How can a binder grip a surface where greasy side chains lie among charged ones? The target, a regulator of ribonuclease activity B domain-containing protein from Cellulomonas sp. WB94, presents strands that mix phenylalanines with acidic residues, beside a partly hydrophobic helix. Covering the nonpolar surface pays, while burying a charge without a partner costs.

Target sequence: MEVGAVCPRLRPVDLESLVDQQRQKTAETWSVLLDHGLREGSPLDVETFFFADDEAAAVSLVEALAAEGTTATTESFQAKAGLFRKKTVWAVQADSALPVASLAVLADLTEAMVRQAARAGAVYDGWGAQIPES

Starting nanobody (VHH): QVQLVESGGGLVQPGGRLRLSCAASGFIFGGPPMQWYRQSPGTERELVAAIFGGAGYTDYGDSVKGRFTISRDNAKTTVYLEMNSLKPEDTATYYCSARRKGTNYWGRGTQVTVSS

A model of the two together, with the target as the first chain:
Amino acid sequence: MEVGAVCPRLRPVDLESLVDQQRQKTAETWSVLLDHGLREGSPLDVETFFFADDEAAAVSLVEALAAEGTTATTESFQAKAGLFRKKTVWAVQADSALPVASLAVLADLTEAMVRQAARAGAVYDGWGAQIPES
Amino acid sequence: QVQLVESGGGLVQPGGRLRLSCAASGFIFGGPPMQWYRQSPGTERELVAAIFGGAGYTDYGDSVKGRFTISRDNAKTTVYLEMNSLKPEDTATYYCSARRKGTNYWGRGTQVTVSS
Repeated sequence: MEVGAVCPRLRPVDLESLVDQQRQKTAETWSVLLDHGLREGSPLDVETFFFADDEAAAVSLVEALAAEGTTATTESFQAKAGLFRKKTVWAVQADSALPVASLAVLADLTEAMVRQAARAGAVYDGWGAQIPES
Repeated sequence: QVQLVESGGGLVQPGGRLRLSCAASGFIFGGPPMQWYRQSPGTERELVAAIFGGAGYTDYGDSVKGRFTISRDNAKTTVYLEMNSLKPEDTATYYCSARRKGTNYWGRGTQVTVSS
């Protein structure tokens, strides 16, 4: 993948394919968490990551997440966009506190975040959590 | 506990190659922006390379552009720095860093020495 790729608007069929793909990646992440000692049903603090090429898209996403009760922040950075160019990219990070972690809950969260990003003109870039100590 | 462990440093001749690895534990992939910094004695730490998200957005310090490549394997929670065409001025301790919720976390560093 080339550095500095633009976040294109997704068509409806491309969005559904992305949702399916990201739900599958969430199942893989869940399996890794279980291998590192996460217990199904435990509380889990999840960080969701996004990026946007447009400040307005990043702000719109932060506002949409806040309207759903999800705290998010945005920071900008410079990324290489081609041989002779840099462009500003906005990283957005959201925090979700899950009282009961399960694959079903995380998969639904993933889908919701992919769709929120698409509506805002941003790109969902996965989620992470701190691995618990056993 | 978030922990970052660098490896892959060593002694190489000018023009040589090394690959540094930064293994993360205590948090998982899909996660925060990660960076490589370096520091020579008597100098401040300087950014070498950064990688953001899974899309591969990257940034590089001017002195290493075209010679170094940062990459990320989220399944292994590992970030790499491939260093080519090494020069004596690349001699430094290289530190991996992850940024999470506005806070940077640092590894202990790995030494790279470029000398004939």

Every structure and outcome here comes from computation, with no affinity measured. Numbering runs sequentially along each chain rather than by an antibody scheme. Each variant makes substitutions in the best design so far, within the binder's three recognition loops, CDR1 to CDR3.

## Variant 1

Binder G54 hydrogen-bonds through its backbone to target D125, which A55 grazes, while binder K101 touches target E47 and salt-bridges D95. What does G54H+A55S+K101F do?

Prediction: Modelled binding is about unchanged. In a shifted pose, serine touches target F51 and bonds to D125, and phenylalanine lies against D45, V46, E47 and D95. These gains may offset the lost salt bridge.

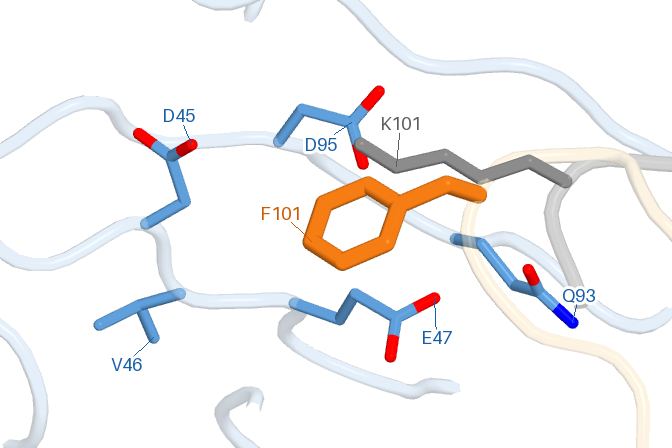
K101F is shown with the old side chain gray, the new one orange, and target residues including E47 and D95 blue. In every panel, a dashed line is a polar contact in that particular model; the text follows the consensus of the predictions, so the two can differ.

## Variant 2

Binder F29 rests on target helix residues T29 and V32, G30 skims target W127, and Y57 covers target A5, F51 and F77. How does F29L+G30A+Y57L fare?

Prediction: Predicted affinity stays similar. The pose moves and both leucines make only glancing contact, but alanine meets target T29 and forms a backbone hydrogen bond with W127, perhaps compensating.

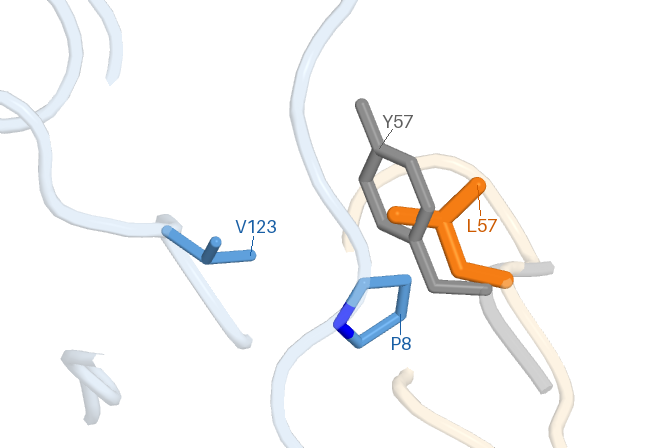
Y57L is overlaid in the new pose near target P8 and V123.

## Variant 3

In CDR3, R99 and K101 pair with target E75 and D95, while binder G30 makes little contact. What follows from G30R+R99K+K101I?

Prediction: The modelled interaction holds roughly level. Both salt bridges go as the binder shifts, but the new arginine hydrogen-bonds to target Q22 and isoleucine settles against a patch including A91 and V92. Other contacts can apparently replace these charge pairs.

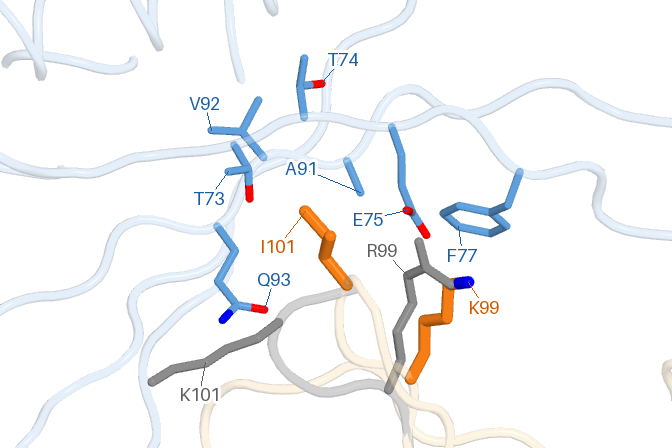
K101I and R99K are overlaid near target E75, F77 and Q93.

## Variant 4

Binder F29 sits on the target helix, and Y57 on target F51 and F77. What happens with F29N+Y57M?

Prediction: Predicted binding hardly changes. Asparagine only brushes target W127, methionine finds target V3, and binder I28 gains target V32, possibly covering for the missing phenylalanine.

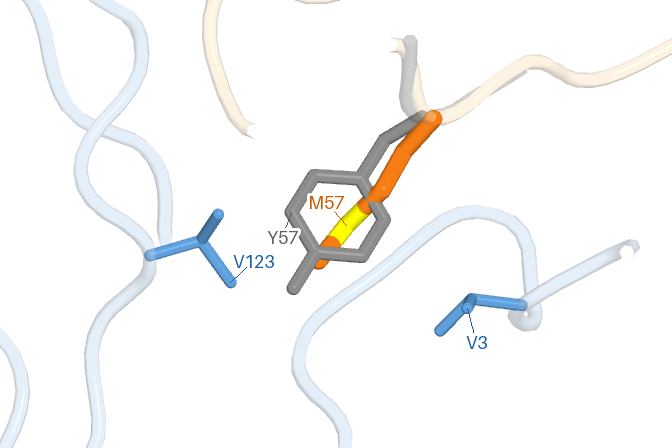
Y57M is overlaid near target V3 and V123.

## Variant 5

Binder F52 contacts target F77, and R99 pairs with target E75. What is the effect of F52Y+R99H?

Prediction: By the model, binding is about as likely as before. Tyrosine lies against target F51 instead, and histidine hydrogen-bonds to E75, so each seems to trade one contact for another.

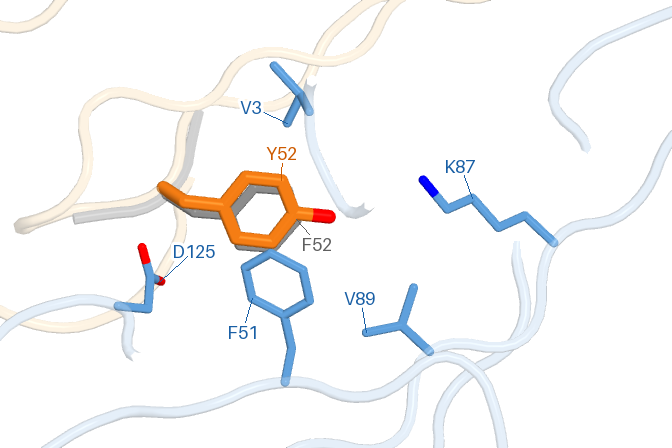
F52Y is overlaid near target F51, V89 and D125.

## Variant 6

In CDR1, P32 rests on target F49; in CDR2, G53 just reaches target D125. How does P32V+G53K compare?

Prediction: Predicted binding is reduced, and no reliable pose emerges. Lysine might seem suited to the nearby aspartate, but there may be room only for glycine. The two substitutions cannot be separated here.

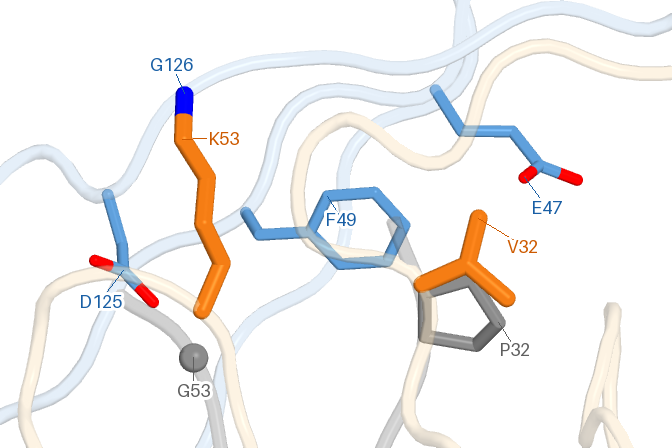
P32V and G53K appear with target F49 and D125.

## Variant 7

Binder I28 touches target L33 and I131 and bonds to the A129 backbone. Binder Y57 covers target F51 and F77, and R99 pairs with target E75. What does I28L+Y57H+R99H do?

Prediction: Computed affinity is much the same. Despite a shift, leucine keeps the backbone bond and similar hydrophobic contacts, and binder H99 bonds to target E75. These may sustain the interface while binder H57 makes little contact.

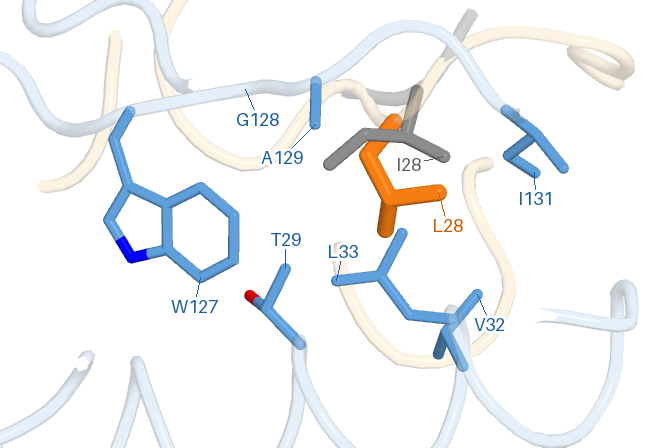
I28L appears among target V32, L33, A129 and I131.

## Variant 8

Binder P32 contacts target F49, P33 has no steady partner, and G53 grazes target D125. What comes of P32A+P33A+G53T?

Prediction: The modelled interaction gets weaker, and the binder cannot be placed confidently. Crowding at position 53 is again plausible, though removing both prolines could also loosen CDR1.

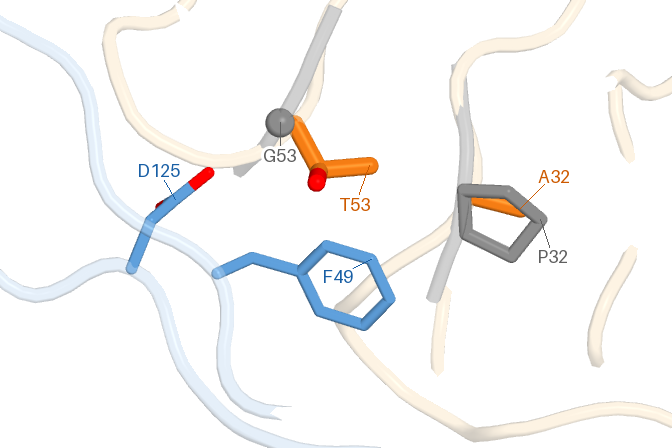
G53T and P32A are laid onto the earlier pose beside target F49 and D125.

## Variant 9

Binder G26 skims target Q130 and I131, F29 meets the target helix, and K101 pairs with target D95. How does G26S+F29I+K101D fare?

Prediction: Expected affinity is essentially unchanged. Isoleucine keeps the helix covered, while aspartate bonds to target Q93 but approaches the like charge of E47. The shifted pose adds a salt bridge from binder D62 to target R85, which may balance that repulsion.

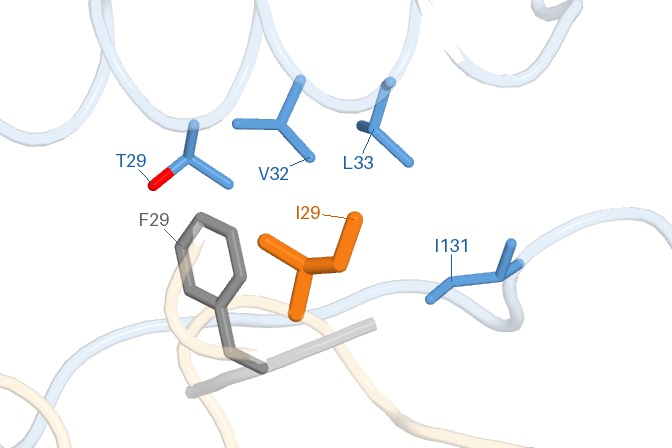
F29I appears beside target T29, V32 and L33.

## Variant 10

Binder G31 and G53 lightly touch target F49 and D125 respectively, and K101 pairs with target D95. What about G31I+G53K+K101H?

Prediction: This variant is less likely to bind, by the model, and has no dependable pose. All three variants replacing G53 have now lost ground, suggesting a need for glycine, although none changes it alone.

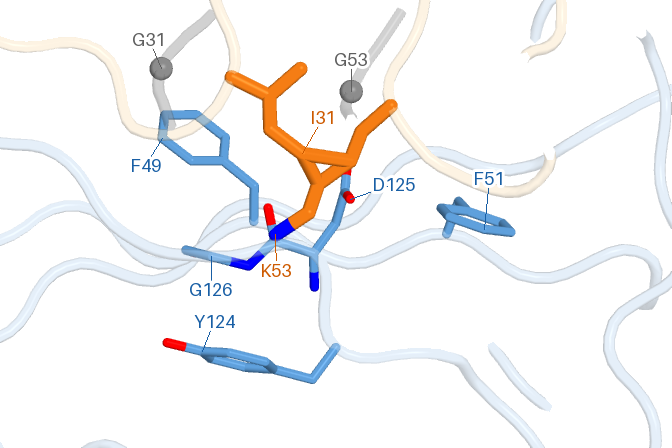
G53K and G31I appear with target F49, F51 and D125.

## Variant 11

The starting nanobody is still the best design so far. Its F52 touches target F77, and its G54 backbone bonds to target D125. What does F52Y+G54A do?

Prediction: Predicted binding is improved, and both substitutions carry forward. In an adjusted pose, tyrosine spans target F51 and F77, alanine keeps the D125 bond, and binder D59 presses against target K86. Broader aromatic contact and a stiffer loop may cooperate, since F52Y brought no gain alongside R99H.

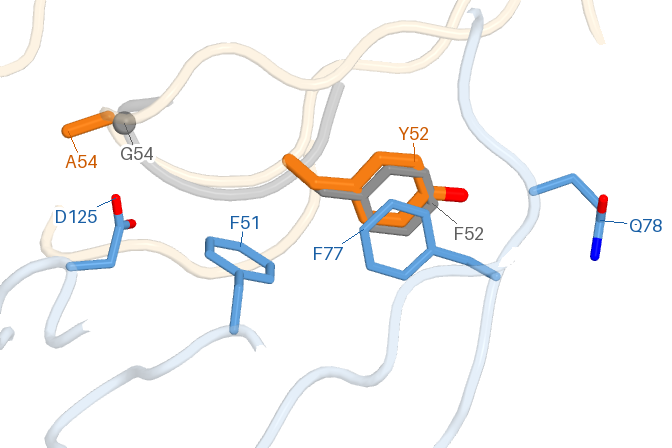
F52Y and G54A appear with target F51, F77 and D125.

## Variant 12

Binder P32 rests on target F49, and T58 shares a backbone hydrogen bond with target K80. What follows from P32F+T58R?

Prediction: Modelled affinity barely moves, so neither is kept. Phenylalanine touches target E47 as well as F49. Arginine preserves the K80 bond, which presumably depends little on the side chain.

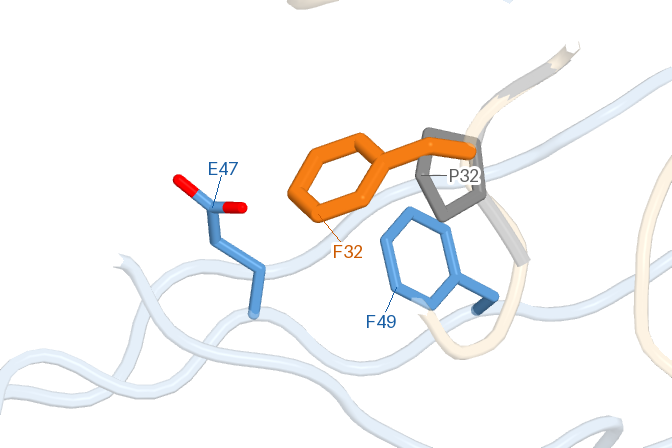
P32F appears beside target E47 and F49.

## Variant 13

Binder Y57 now covers target F51, F77, A79 and V89, while R100 salt-bridges target E47 and hydrogen-bonds to Q130. How does Y57L+R100A compare?

Prediction: Predicted affinity is much lower, with no trustworthy pose. Because Y57L is tolerated in variant 2, suspicion falls on losing arginine's charge and hydrogen bonds, though the tyrosine may matter more in the current pose.

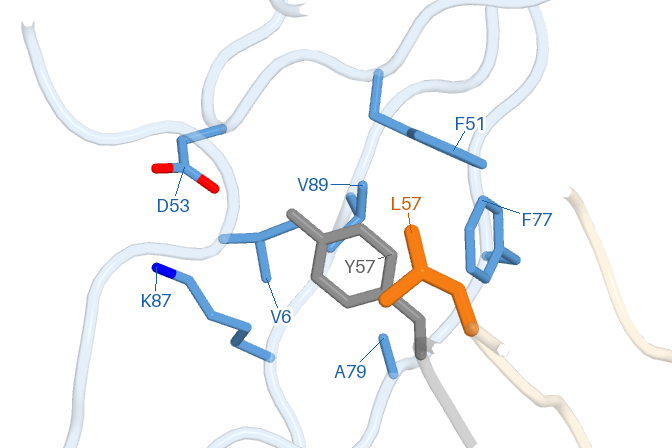
Y57L appears among target F51, F77, A79 and V89.

## Variant 14

Binder G26 and A55 make backbone hydrogen bonds to target I131 and D125 respectively, and P32 touches target F49. What is the effect of G26L+P32A+A55V?

Prediction: The modelled interaction gets stronger, making this the best design so far. Both bonds survive, and alanine still meets target F49. Leucine adds contact with target I131 and E133, and valine with F51 and D125. Extra packing around existing hydrogen bonds probably helps, though no substitution is isolated.

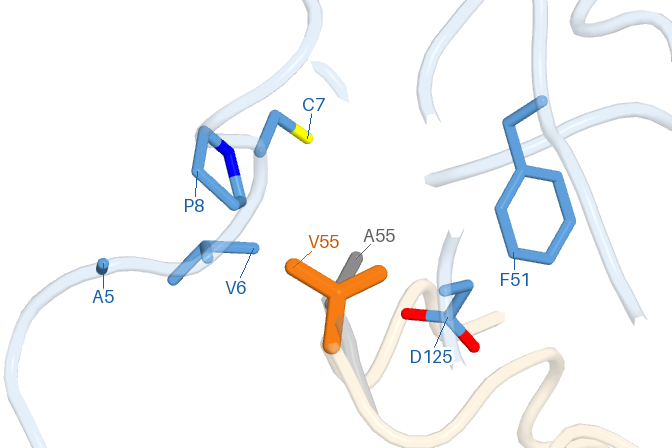
A55V appears with target residues including F51 and D125.

## Variant 15

Binder L26 lies against target I131 and E133, Y52 spans target F51 and F77, and A54 bonds to target D125. What happens with L26G+Y52R+A54G?

Prediction: Computed affinity is lower. Arginine keeps both ring contacts and even salt-bridges target E75, but the leucine's packing disappears, as does that of binder V55 against target D125. Lost packing and two flexible glycines may outweigh the new charge pair.

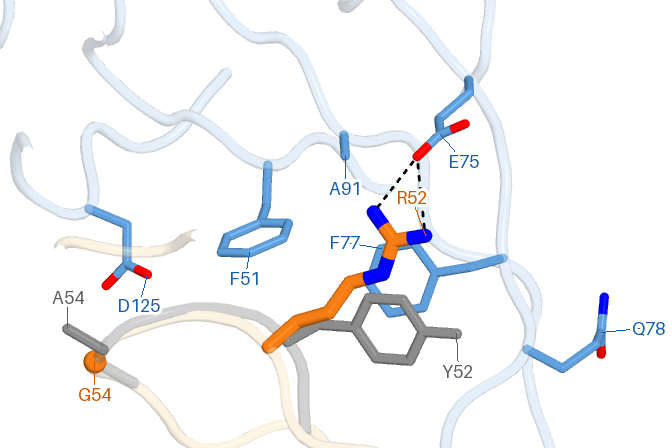
Y52R and A54G appear with target F51, E75, F77 and D125.

## Variant 16

Binder V55 contacts target F51 and D125, G56 has no steady partner, and Y57 covers the patch around target F77. How does V55S+G56L+Y57D fare?

Prediction: Predicted binding is greatly reduced. The pose changes, serine and leucine scarcely reach the target, and aspartate finds no lasting contact. A small charged group probably suits this largely nonpolar patch poorly, though the other substitutions may contribute.

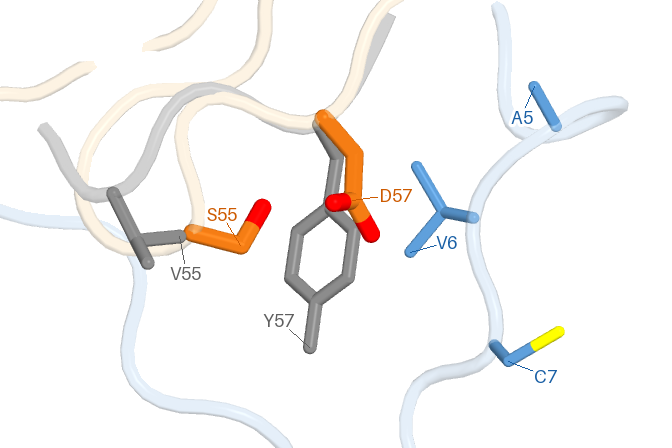
Y57D and V55S are overlaid in the new pose near target A5, V6 and C7.

## Variant 17

Binder F27 brushes target A129 and Q130, Y52 covers target F51 and F77, and D59 salt-bridges target K86. What does F27A+Y52S+D59G do?

Prediction: By the model, binding becomes far less likely. Alanine reaches target L33 in a shifted pose, but the ring contacts and salt bridge vanish, and binder L26 leaves target I131. Removing two CDR2 anchors together is a plausible cause.

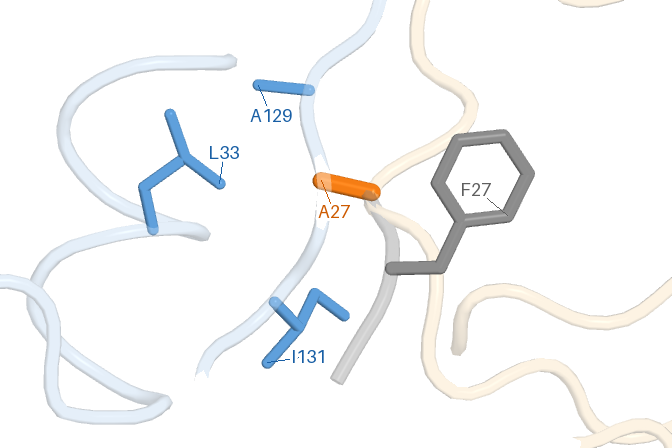
F27A is overlaid near target L33, A129 and I131.

## Variant 18

Binder D59 pairs with target K86, and K101 now rests on target E47. What comes of D59Y+K101N?

Prediction: The modelled interaction gets much weaker. The binder shifts, and both new side chains make only slight contact. Since position 101 accepts several earlier replacements, the lost K86 salt bridge is the likelier explanation.

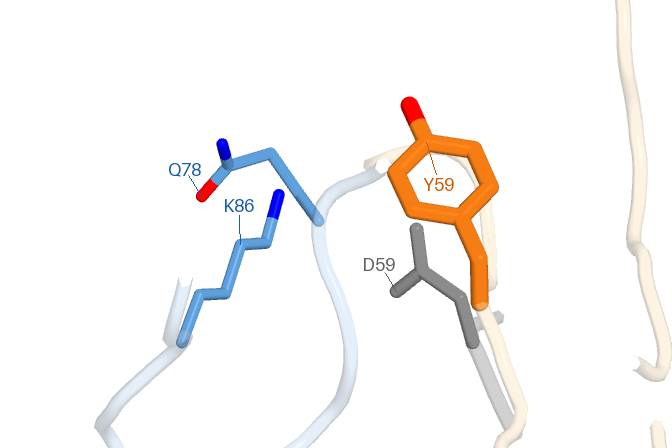
D59Y appears beside target Q78 and K86.

## What the target asks of a binder

The best design overall is variant 14, which carries G26L+P32A+F52Y+G54A+A55V. Its predicted binding is much improved over the start, with moderate confidence in the modelled interface.

Final sequence: QVQLVESGGGLVQPGGRLRLSCAASLFIFGGAPMQWYRQSPGTERELVAAIYGAVGYTDYGDSVKGRFTISRDNAKTTVYLEMNSLKPEDTATYYCSARRKGTNYWGRGTQVTVSS

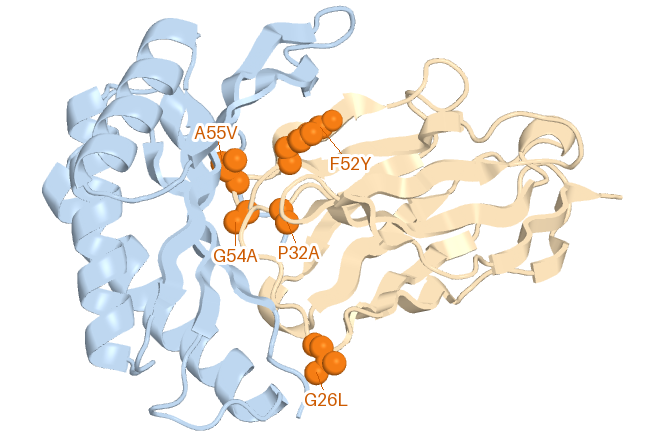
The final complex shows the target pale blue and the binder pale orange, with side chains that differ from the start as orange spheres.

The predictions favor a CDR2 that covers target F51 and F77 with tyrosines at binder positions 52 and 57, supported by small nonpolar residues at 54 and 55 whose backbones bond to target D125. In CDR1, they favor aliphatic side chains at 26 and 28, packing beside backbone bonds to target I131 and A129. They also favor two charge pairs, binder D59 with target K86 and binder R100 with target E47. Binder positions 29, 32, 99 and 101 appear more permissive.

Because every variant combines substitutions, these assignments remain inferences. On that evidence, the predictions favor keeping glycine at binder position 53, avoiding small polar or acidic replacements for the two tyrosines, and leaving both charge pairs intact.